The target is a GNAT family acetyltransferase from Persicobacter: MSWDFALKHYQELSKEELFDLAKLRIDVFIVEQHCPYPDLEELDQNCHHFLGKNKDQLGLYARLIATENPAIKKLGRIIVSPEFRPQKVGKLLMTEALQATKSAFPETEQIVISAQQAIVSFYQSVGFIPEGDIYLEDRIPHIKMVYSY

The starting design is a 94-residue minibinder: NEERQELLKSVAWEAEDEDGNEVFVFLVLAVVEDGDDRYYTLYLVILSDNLFLLEIRRIDDRDEMLEVLEEYADDLEEHDPEGFELMMNAVRFQ

The predicted pose of the binder on its target:
């Protein structure tokens, strides 16, 4: 399976890429997760988007957001397209996103996620460590998890 | 909540609103399982071309689904005729 990866600021996205990532986020977050609110927001215009394509088809996605501390970045909206889920490429997505982030932003020391509690063990297998207390986000239990380079 | 949804088909295209502004339109057909009940639902989502949400509708009524699909029939046929056929058949014969 051959994947092409890119980390692009919103301003670097082609119209086709913008359309494709919007479709992927709608298909997953609105439908599968019953999100009653818009998944897409103004922040998406001021962040980086990590794209994984298989034969020009977008199948892996994450959003990278800067924080006030340049050593810390946030990763969210982590998606494996339903078509590619049987291939168990979730670890590939995370590994490549972490590597692309470090390459693009060498000052980065930590990546932070807000992980659904039900899938904490997956992020632990990638090298994330839970920190702090469980909290609710849209009535679903979450916990902060941190990856250190 | 024990309701579960599974994506059956999603069709999306670029369009213009009434004022000529470019938008992205999404019609998403899902299968809902809620206890012993199993049925289709249709989502209409419209985004501005810079990704602001302009409209989101969940449509559970069969006749309303057909009306929305017919409203967008020309766009569906142009952009994904197989997806259009699948959606129409699923909704008509559920």
């Amino acid at each position: 399976m051959s994947w092409d990866f890119a980390l692009k600021h919103y301003q670097e996205l082609s119209k086709e890429e913008l359309f494709d990532l919007a479709k992927l986020r709608i298909d997953v977050f609105i439908v599968e997760q019953h999100c009653p609110y818009p998944d897409l927001e103004e922040l998406d215009q001021n962040c980086h988007h990590f794209l994984g394509k298989n034969k020009d088809q977008l199948g892996l996605y994450a959003r990278l957001i800067a924080t006030e501390n340049p050593a810390i970045k946030k990763l969210g909206r982590i998606i494996v397209s339903p078509e590619f889920r049987p291939q168990k490429v979730g670890k590939l997505l995370m590994t490549e996103a972490l590597q692309a982030t470090k390459s693009a932003f060498p000052e980065t020391e930590q990546i932070v996620i807000s992980a659904q509690q039900a899938i904490v063990s997956f992020y632990q297998s990638v090298g994330f460590i839970p920190e702090g207390d469980i909290y609710l986000e849209d009535r679903i239990p979450h916990i902060k998890m941190v990856y250190s380079y | 909540n024990e309701e579960r949804q599974e994506l059956l088909k999603s069709v999306a295209w670029e369009a213009e609103d009434e004022d000529g502004n470019e938008v992205f339109v999404f019609l998403v057909l899902a299968v809902v399982e809620d206890g012993d009940d199993r049925y289709y639902t249709l989502y209409l989502v419209i985004l501005s071309d810079n990704l602001f949400l302009l409209e989101i509708r969940r449509i559970d009524d069969r006749d309303e689904m057909l009306e929305v699909l017919e409203e967008y029939a020309d766009d569906l046929e142009e952009h994904d005729p197989e997806g259009f056929e699948l959606m129409m058949n699923a909704v008509r014969f559920q």

All structures and binding effects here are model predictions, not experimental findings.

Which way does affinity move when the binder's leucine 51 becomes valine? Downward, the model predicts. Leu51 sits in a loop against the target's Leu18, and the mutant has no reliable placement on the target. Valine may be too short to keep that hydrophobic contact. The starting design remains the incumbent, the best so far.

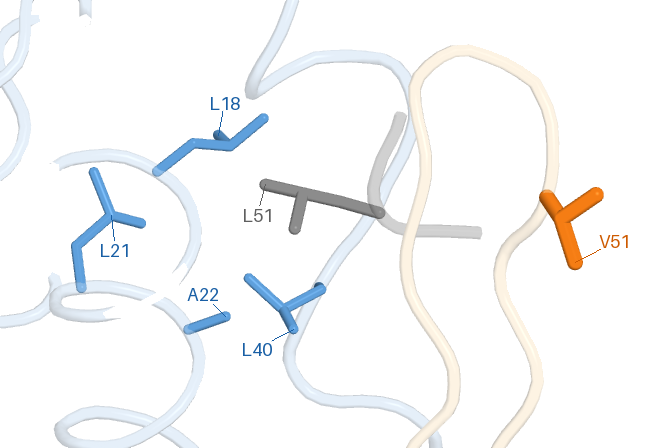
Leucine 51 (gray) to valine (orange), overlaid on the earlier pose, with target residues Leu18, Leu21, Ala22 and Leu40 in blue. Dashes in these pictures mark polar contacts in a single prediction; the description keeps to bonds found in a majority of the models.

Is binding lost with glutamine 5 to leucine? No, predicted binding is preserved. On the binder's first strand, Gln5 rests against the target's His34. Leucine also reaches the target's Val31, but this brings no advantage and the incumbent stays.

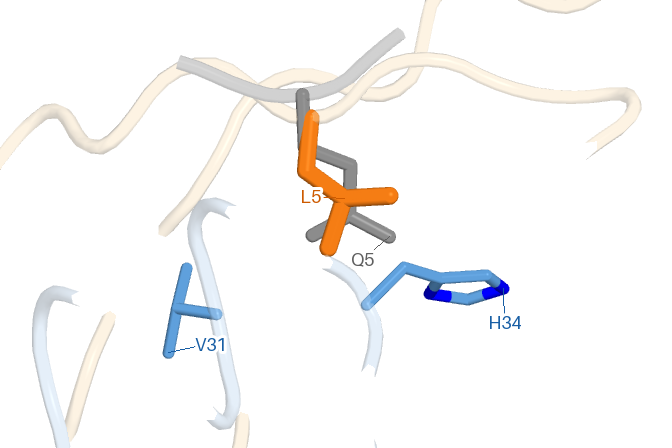
Glutamine 5 to leucine, with the target's Val31 and His34.

Does glutamine 5 to tyrosine tend to improve or spoil binding? Neither, by prediction. Tyrosine touches the target's Glu32 and His34 and hydrogen bonds to the histidine. The position seems tolerant of bulk, but this mutation is not kept either.

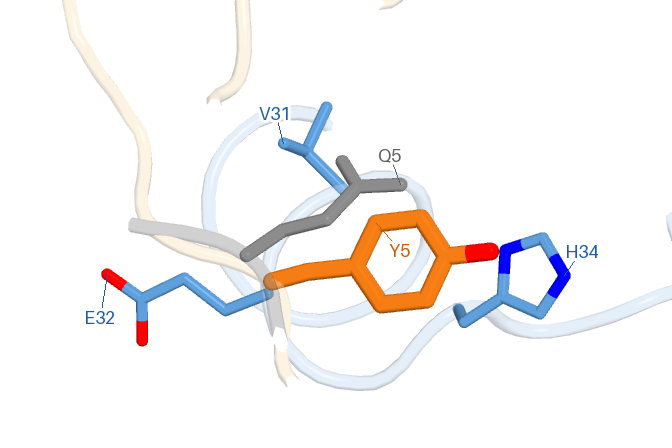
Glutamine 5 to tyrosine, with the target's Val31, Glu32 and His34.

Would swapping the incumbent for a mutant with alanine 12 to isoleucine and phenylalanine 26 to glutamate improve our hit? No, it is a predicted setback, with no convincing complex. In the incumbent, Ala12 meets the target's Phe19 and Lys23, and Phe26 covers both along with Ala22 and Ile26. Glutamate would put a charge on a largely hydrophobic patch and isoleucine could crowd it, so either may be responsible.

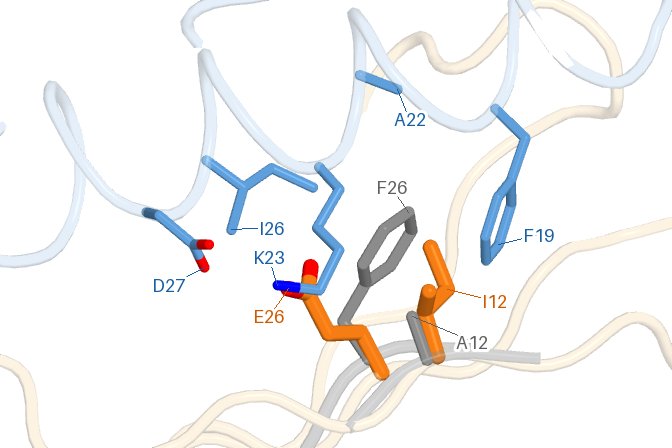
Phenylalanine 26 to glutamate and alanine 12 to isoleucine, overlaid on the earlier pose, with the target's Phe19, Ala22, Lys23 and Ile26.

Would leucine 7 to lysine with leucine 53 to methionine make the binder better? Probably not; predicted binding looks unchanged. Leu7 lay against the target's Asp27, and lysine adds a salt bridge there but approaches the target's like-charged Lys23. Met53 extends a loop contact with the target's Pro38 to Ile30, Asp39 and Leu40. Meanwhile the binder's Ser10 loses its hydrogen bond to Asp27, and its Ala12 parts from Lys23. Gains and losses may cancel, and the incumbent holds.

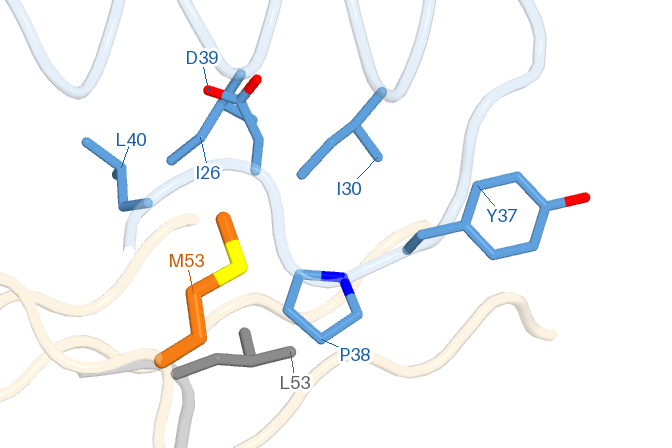
Leucine 53 to methionine, with the target's Ile30, Pro38, Asp39 and Leu40.

Where does affinity go with tyrosine 43 to leucine? Nowhere; the prediction stays put. From the third strand, Tyr43 touches the target's Ile30 and Val31, while leucine reaches only Ile30. The ring appears dispensable, though the incumbent keeps it.

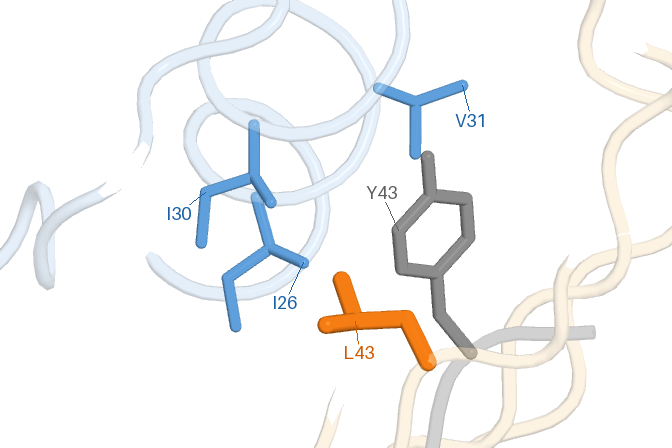
Tyrosine 43 to leucine, with the target's Ile26, Ile30 and Val31.

Is binding lost when glutamine 5 to tyrosine is paired with leucine 86 to alanine? No, it holds steady in the model. Tyr5 now lies against the target's Val31 and His34, while position 86, in the binder's second helix, has no lasting target contact either way. Neither mutation is carried forward.

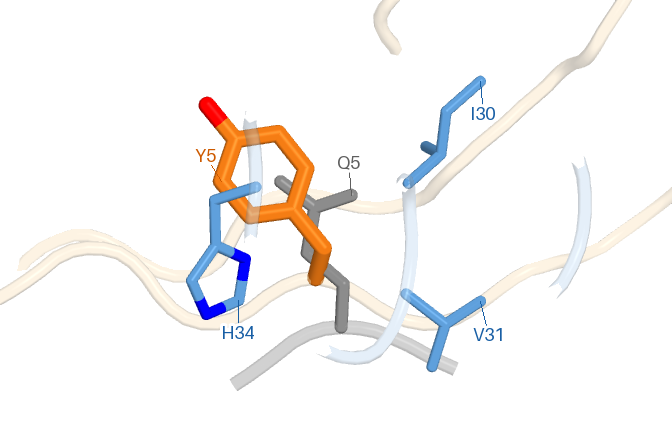
Glutamine 5 to tyrosine, with the target's Ile30, Val31 and His34.

Do phenylalanine 24 to leucine and valine 45 to leucine together improve or spoil binding? They are predicted to spoil it, leaving the docking uncertain. Phe24, on the second strand, spans the target's Lys15, Leu18 and Phe19, and Val45, on the third, meets the target's Ile26. Both sites stay hydrophobic, so shape may be the trouble, though the pair cannot show where.

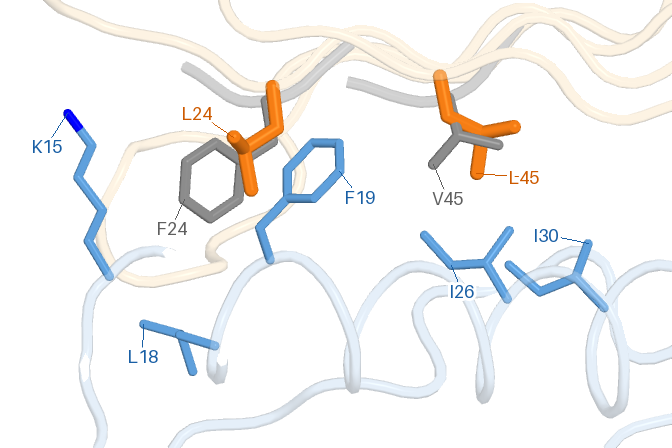
Phenylalanine 24 and valine 45 to leucine, with the target's Lys15, Leu18, Phe19 and Ile26.

Would a mutant with serine 10 to valine and valine 45 to isoleucine improve on the incumbent? No, the model ranks it lower and cannot place it dependably. Ser10 hydrogen bonds to the target's Lys23 and Asp27, which valine's side chain cannot do. Isoleucine also adds bulk facing the target's Ile26, so the blame is unresolved.

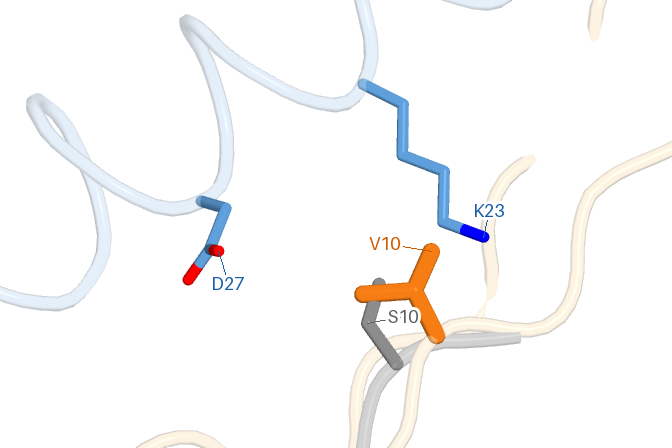
Serine 10 to valine, with the target's Lys23 and Asp27.

Would glutamate 14 to methionine make the binder better? Probably, yes, and by a large predicted margin. Glu14, on the first strand, formed a salt bridge with the target's Lys15. Methionine gives that up but still touches the lysine and also reaches the target's Phe19. Covering hydrophobic surface is plausibly worth more here than a charge pair. This mutant becomes the incumbent.

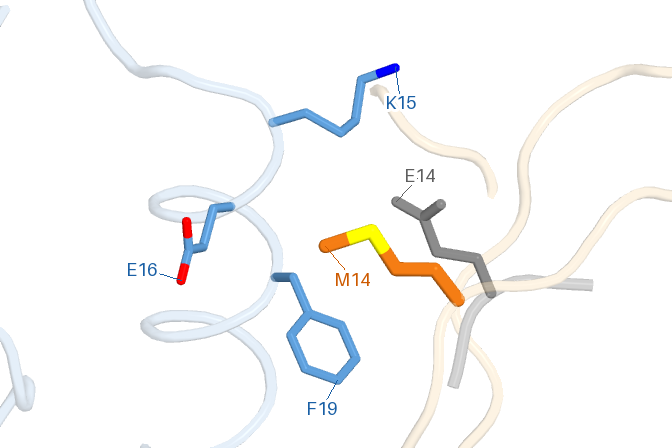
Glutamate 14 to methionine, with the target's Lys15, Glu16 and Phe19.

Which way does affinity move with phenylalanine 24 to leucine alone? Sharply downward, by prediction. Leucine keeps the target's Phe19 but loses Lys15 and Leu18, and the binder's Leu47 comes away from the target's Leu40. The broad ring seems to cover a patch that leucine cannot.

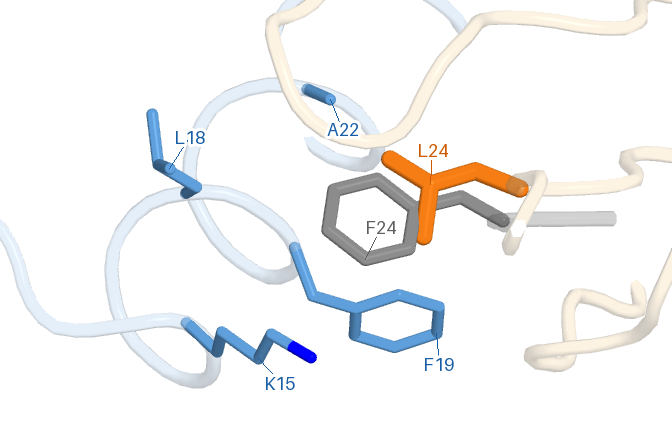
Phenylalanine 24 to leucine, with the target's Lys15, Leu18, Phe19 and Ala22.

Is binding lost with serine 10 to lysine and phenylalanine 24 to valine? Yes, predicted binding declines steeply, and no trustworthy arrangement emerges. Lysine replaces the serine that hydrogen bonded to the target's Asp27, and valine is smaller still than leucine at 24. Losing the ring could be enough, so the effect of Lys10 is unknown.

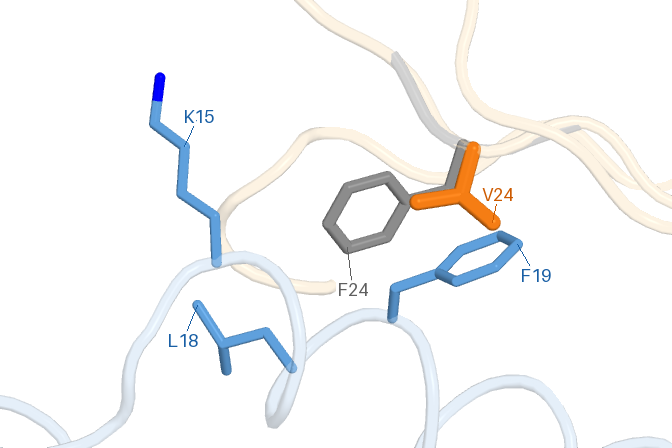
Phenylalanine 24 to valine, with the target's Lys15, Leu18 and Phe19.

Does asparagine 50 to lysine tend to improve or spoil binding? It improves it in the model. This loop residue hydrogen bonds through its backbone to the target's Gln45 both before and after, so the contacts do not explain the gain. Lys50 joins Met14 in the incumbent.

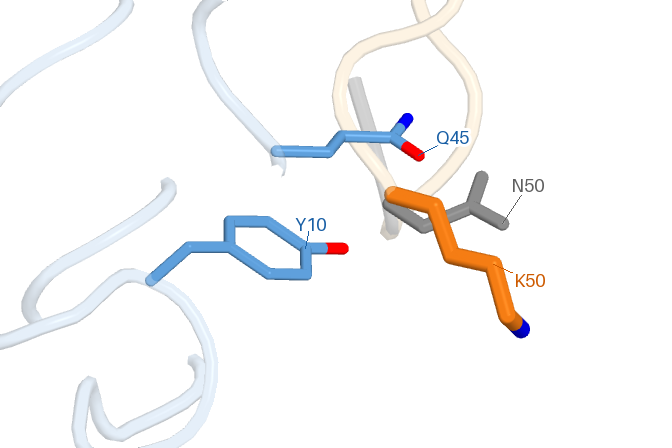
Asparagine 50 to lysine, with the target's Tyr10 and Gln45.

Would swapping in isoleucine 56 to tyrosine improve our hit? No, it is a computed setback. On the fourth strand, Ile56 only grazes the target's Ile30, Pro36 and Tyr37. Tyrosine hydrogen bonds to the backbone of Pro36 and leans on Tyr37 and the neighboring Pro38, but the binder shifts. Its Leu8 gains the target's Ile30, Val31 and His34, while its Glu3 and Gln5 lose backbone hydrogen bonds to His34, and Gln5 leaves Val31. That rearrangement may cost more than the ring earns.

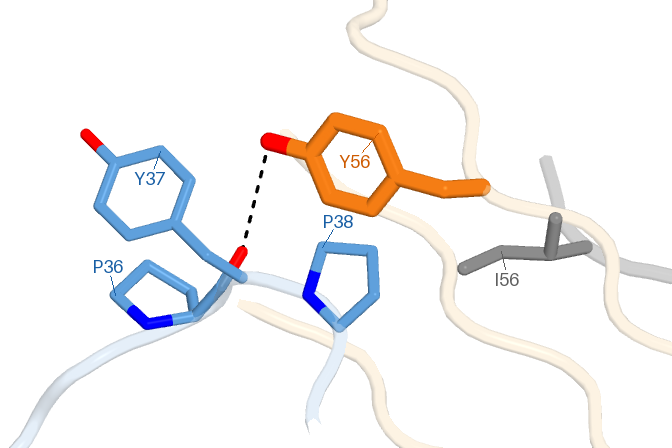
Isoleucine 56 to tyrosine, with the old binder overlaid on the new pose, beside the target's Pro36, Tyr37 and Pro38.

Would phenylalanine 52 to asparagine make the binder better? Probably, yes; predicted binding improves. Phe52 rested against the target's Gln45, and asparagine hydrogen bonds to it instead, suggesting that this loop site suits a polar partner. The binder's Met14 also picks up the target's Glu16, while its Gln5 loses a backbone hydrogen bond to the target's His34. Asn52 is carried forward.

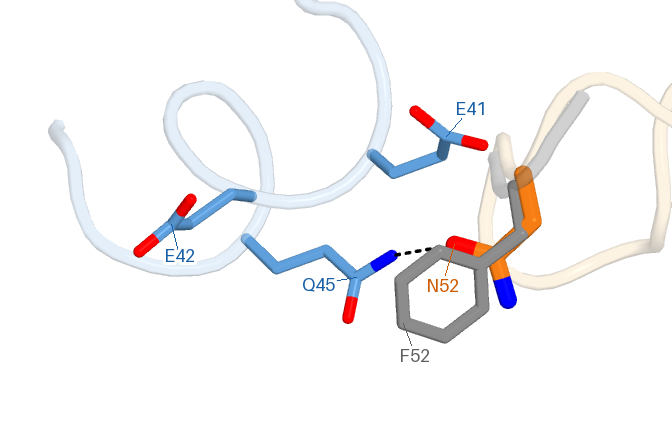
Phenylalanine 52 to asparagine, with the target's Glu41, Glu42 and Gln45.

Where does affinity go with glutamate 3 to proline plus isoleucine 56 to tyrosine? Upward, the model predicts. Glu3 only brushed the target's His34, whereas Pro3 makes a backbone hydrogen bond to it, and Tyr56 touches the target's Pro36 as isoleucine did. The binder's Glu2 gains a salt bridge with the target's Arg139, and its Met14 leaves the target's Glu16. Proline may steady the N-terminal loop, but it is not tested alone, and Asn52 has arrived since Tyr56 last appeared. Both mutations enter the incumbent.

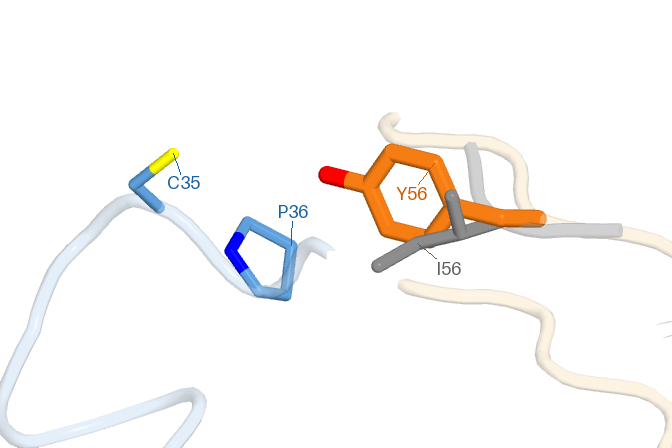
Isoleucine 56 to tyrosine, with the target's Cys35 and Pro36.

Is binding lost with glutamine 5 to lysine and leucine 53 to asparagine? Yes, predicted binding declines. Gln5 hydrogen bonded to the target's backbone at Ile30 and Val31. Lysine keeps only the Ile30 bond and still touches Val31, but leaves the target's His34. Asn53 gives up leucine's contact with the target's Pro38, and the binder's Asn52 loses its bond to the target's Gln45. New contacts from the binder's Asp49 and Leu51 to the target's Tyr10, and from Leu51 to Asp44, apparently do not compensate. Either mutation could be at fault.

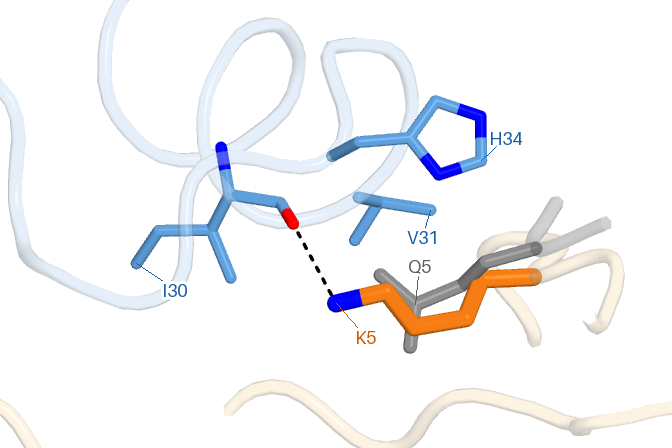
Glutamine 5 to lysine, with the target's Ile30, Val31 and His34.

The best design therefore carries Pro3, Met14, Lys50, Asn52 and Tyr56. It has a confidently modelled interface and is predicted to bind far better than the start: NEPRQELLKSVAWMAEDEDGNEVFVFLVLAVVEDGDDRYYTLYLVILSDKLNLLEYRRIDDRDEMLEVLEEYADDLEEHDPEGFELMMNAVRFQ

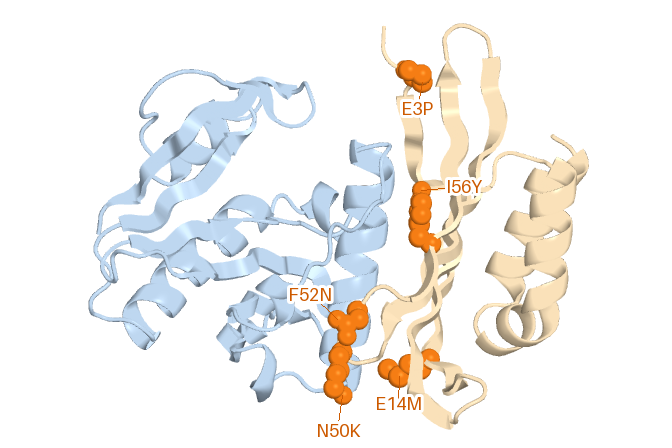
The final complex, with the target pale blue, the binder pale orange and the side chains that differ from the start as orange spheres.

The predictions favor a binder that covers the target's helical surface around Leu18, Phe19, Ala22 and Ile26 with well-fitted hydrophobic side chains. That means phenylalanine at binder position 24, methionine over glutamate at 14 and leucine over valine at 51. The binder's Ala12, Phe26 and Val45, and its hydrogen-bonding Ser10, look worth keeping too, although they are only changed in pairs.

Around that patch, the models favor lysine at binder position 50, a small polar partner for the target's Gln45 at 52, and Pro3 together with Tyr56. Position 43 tolerates leucine, and position 5 leucine or tyrosine. They disfavor shrinking Phe24 or Leu51, adding Tyr56 alone in the setting tested, and pairing Lys5 with Asn53. Extra contacts by themselves are no guarantee of better predicted binding.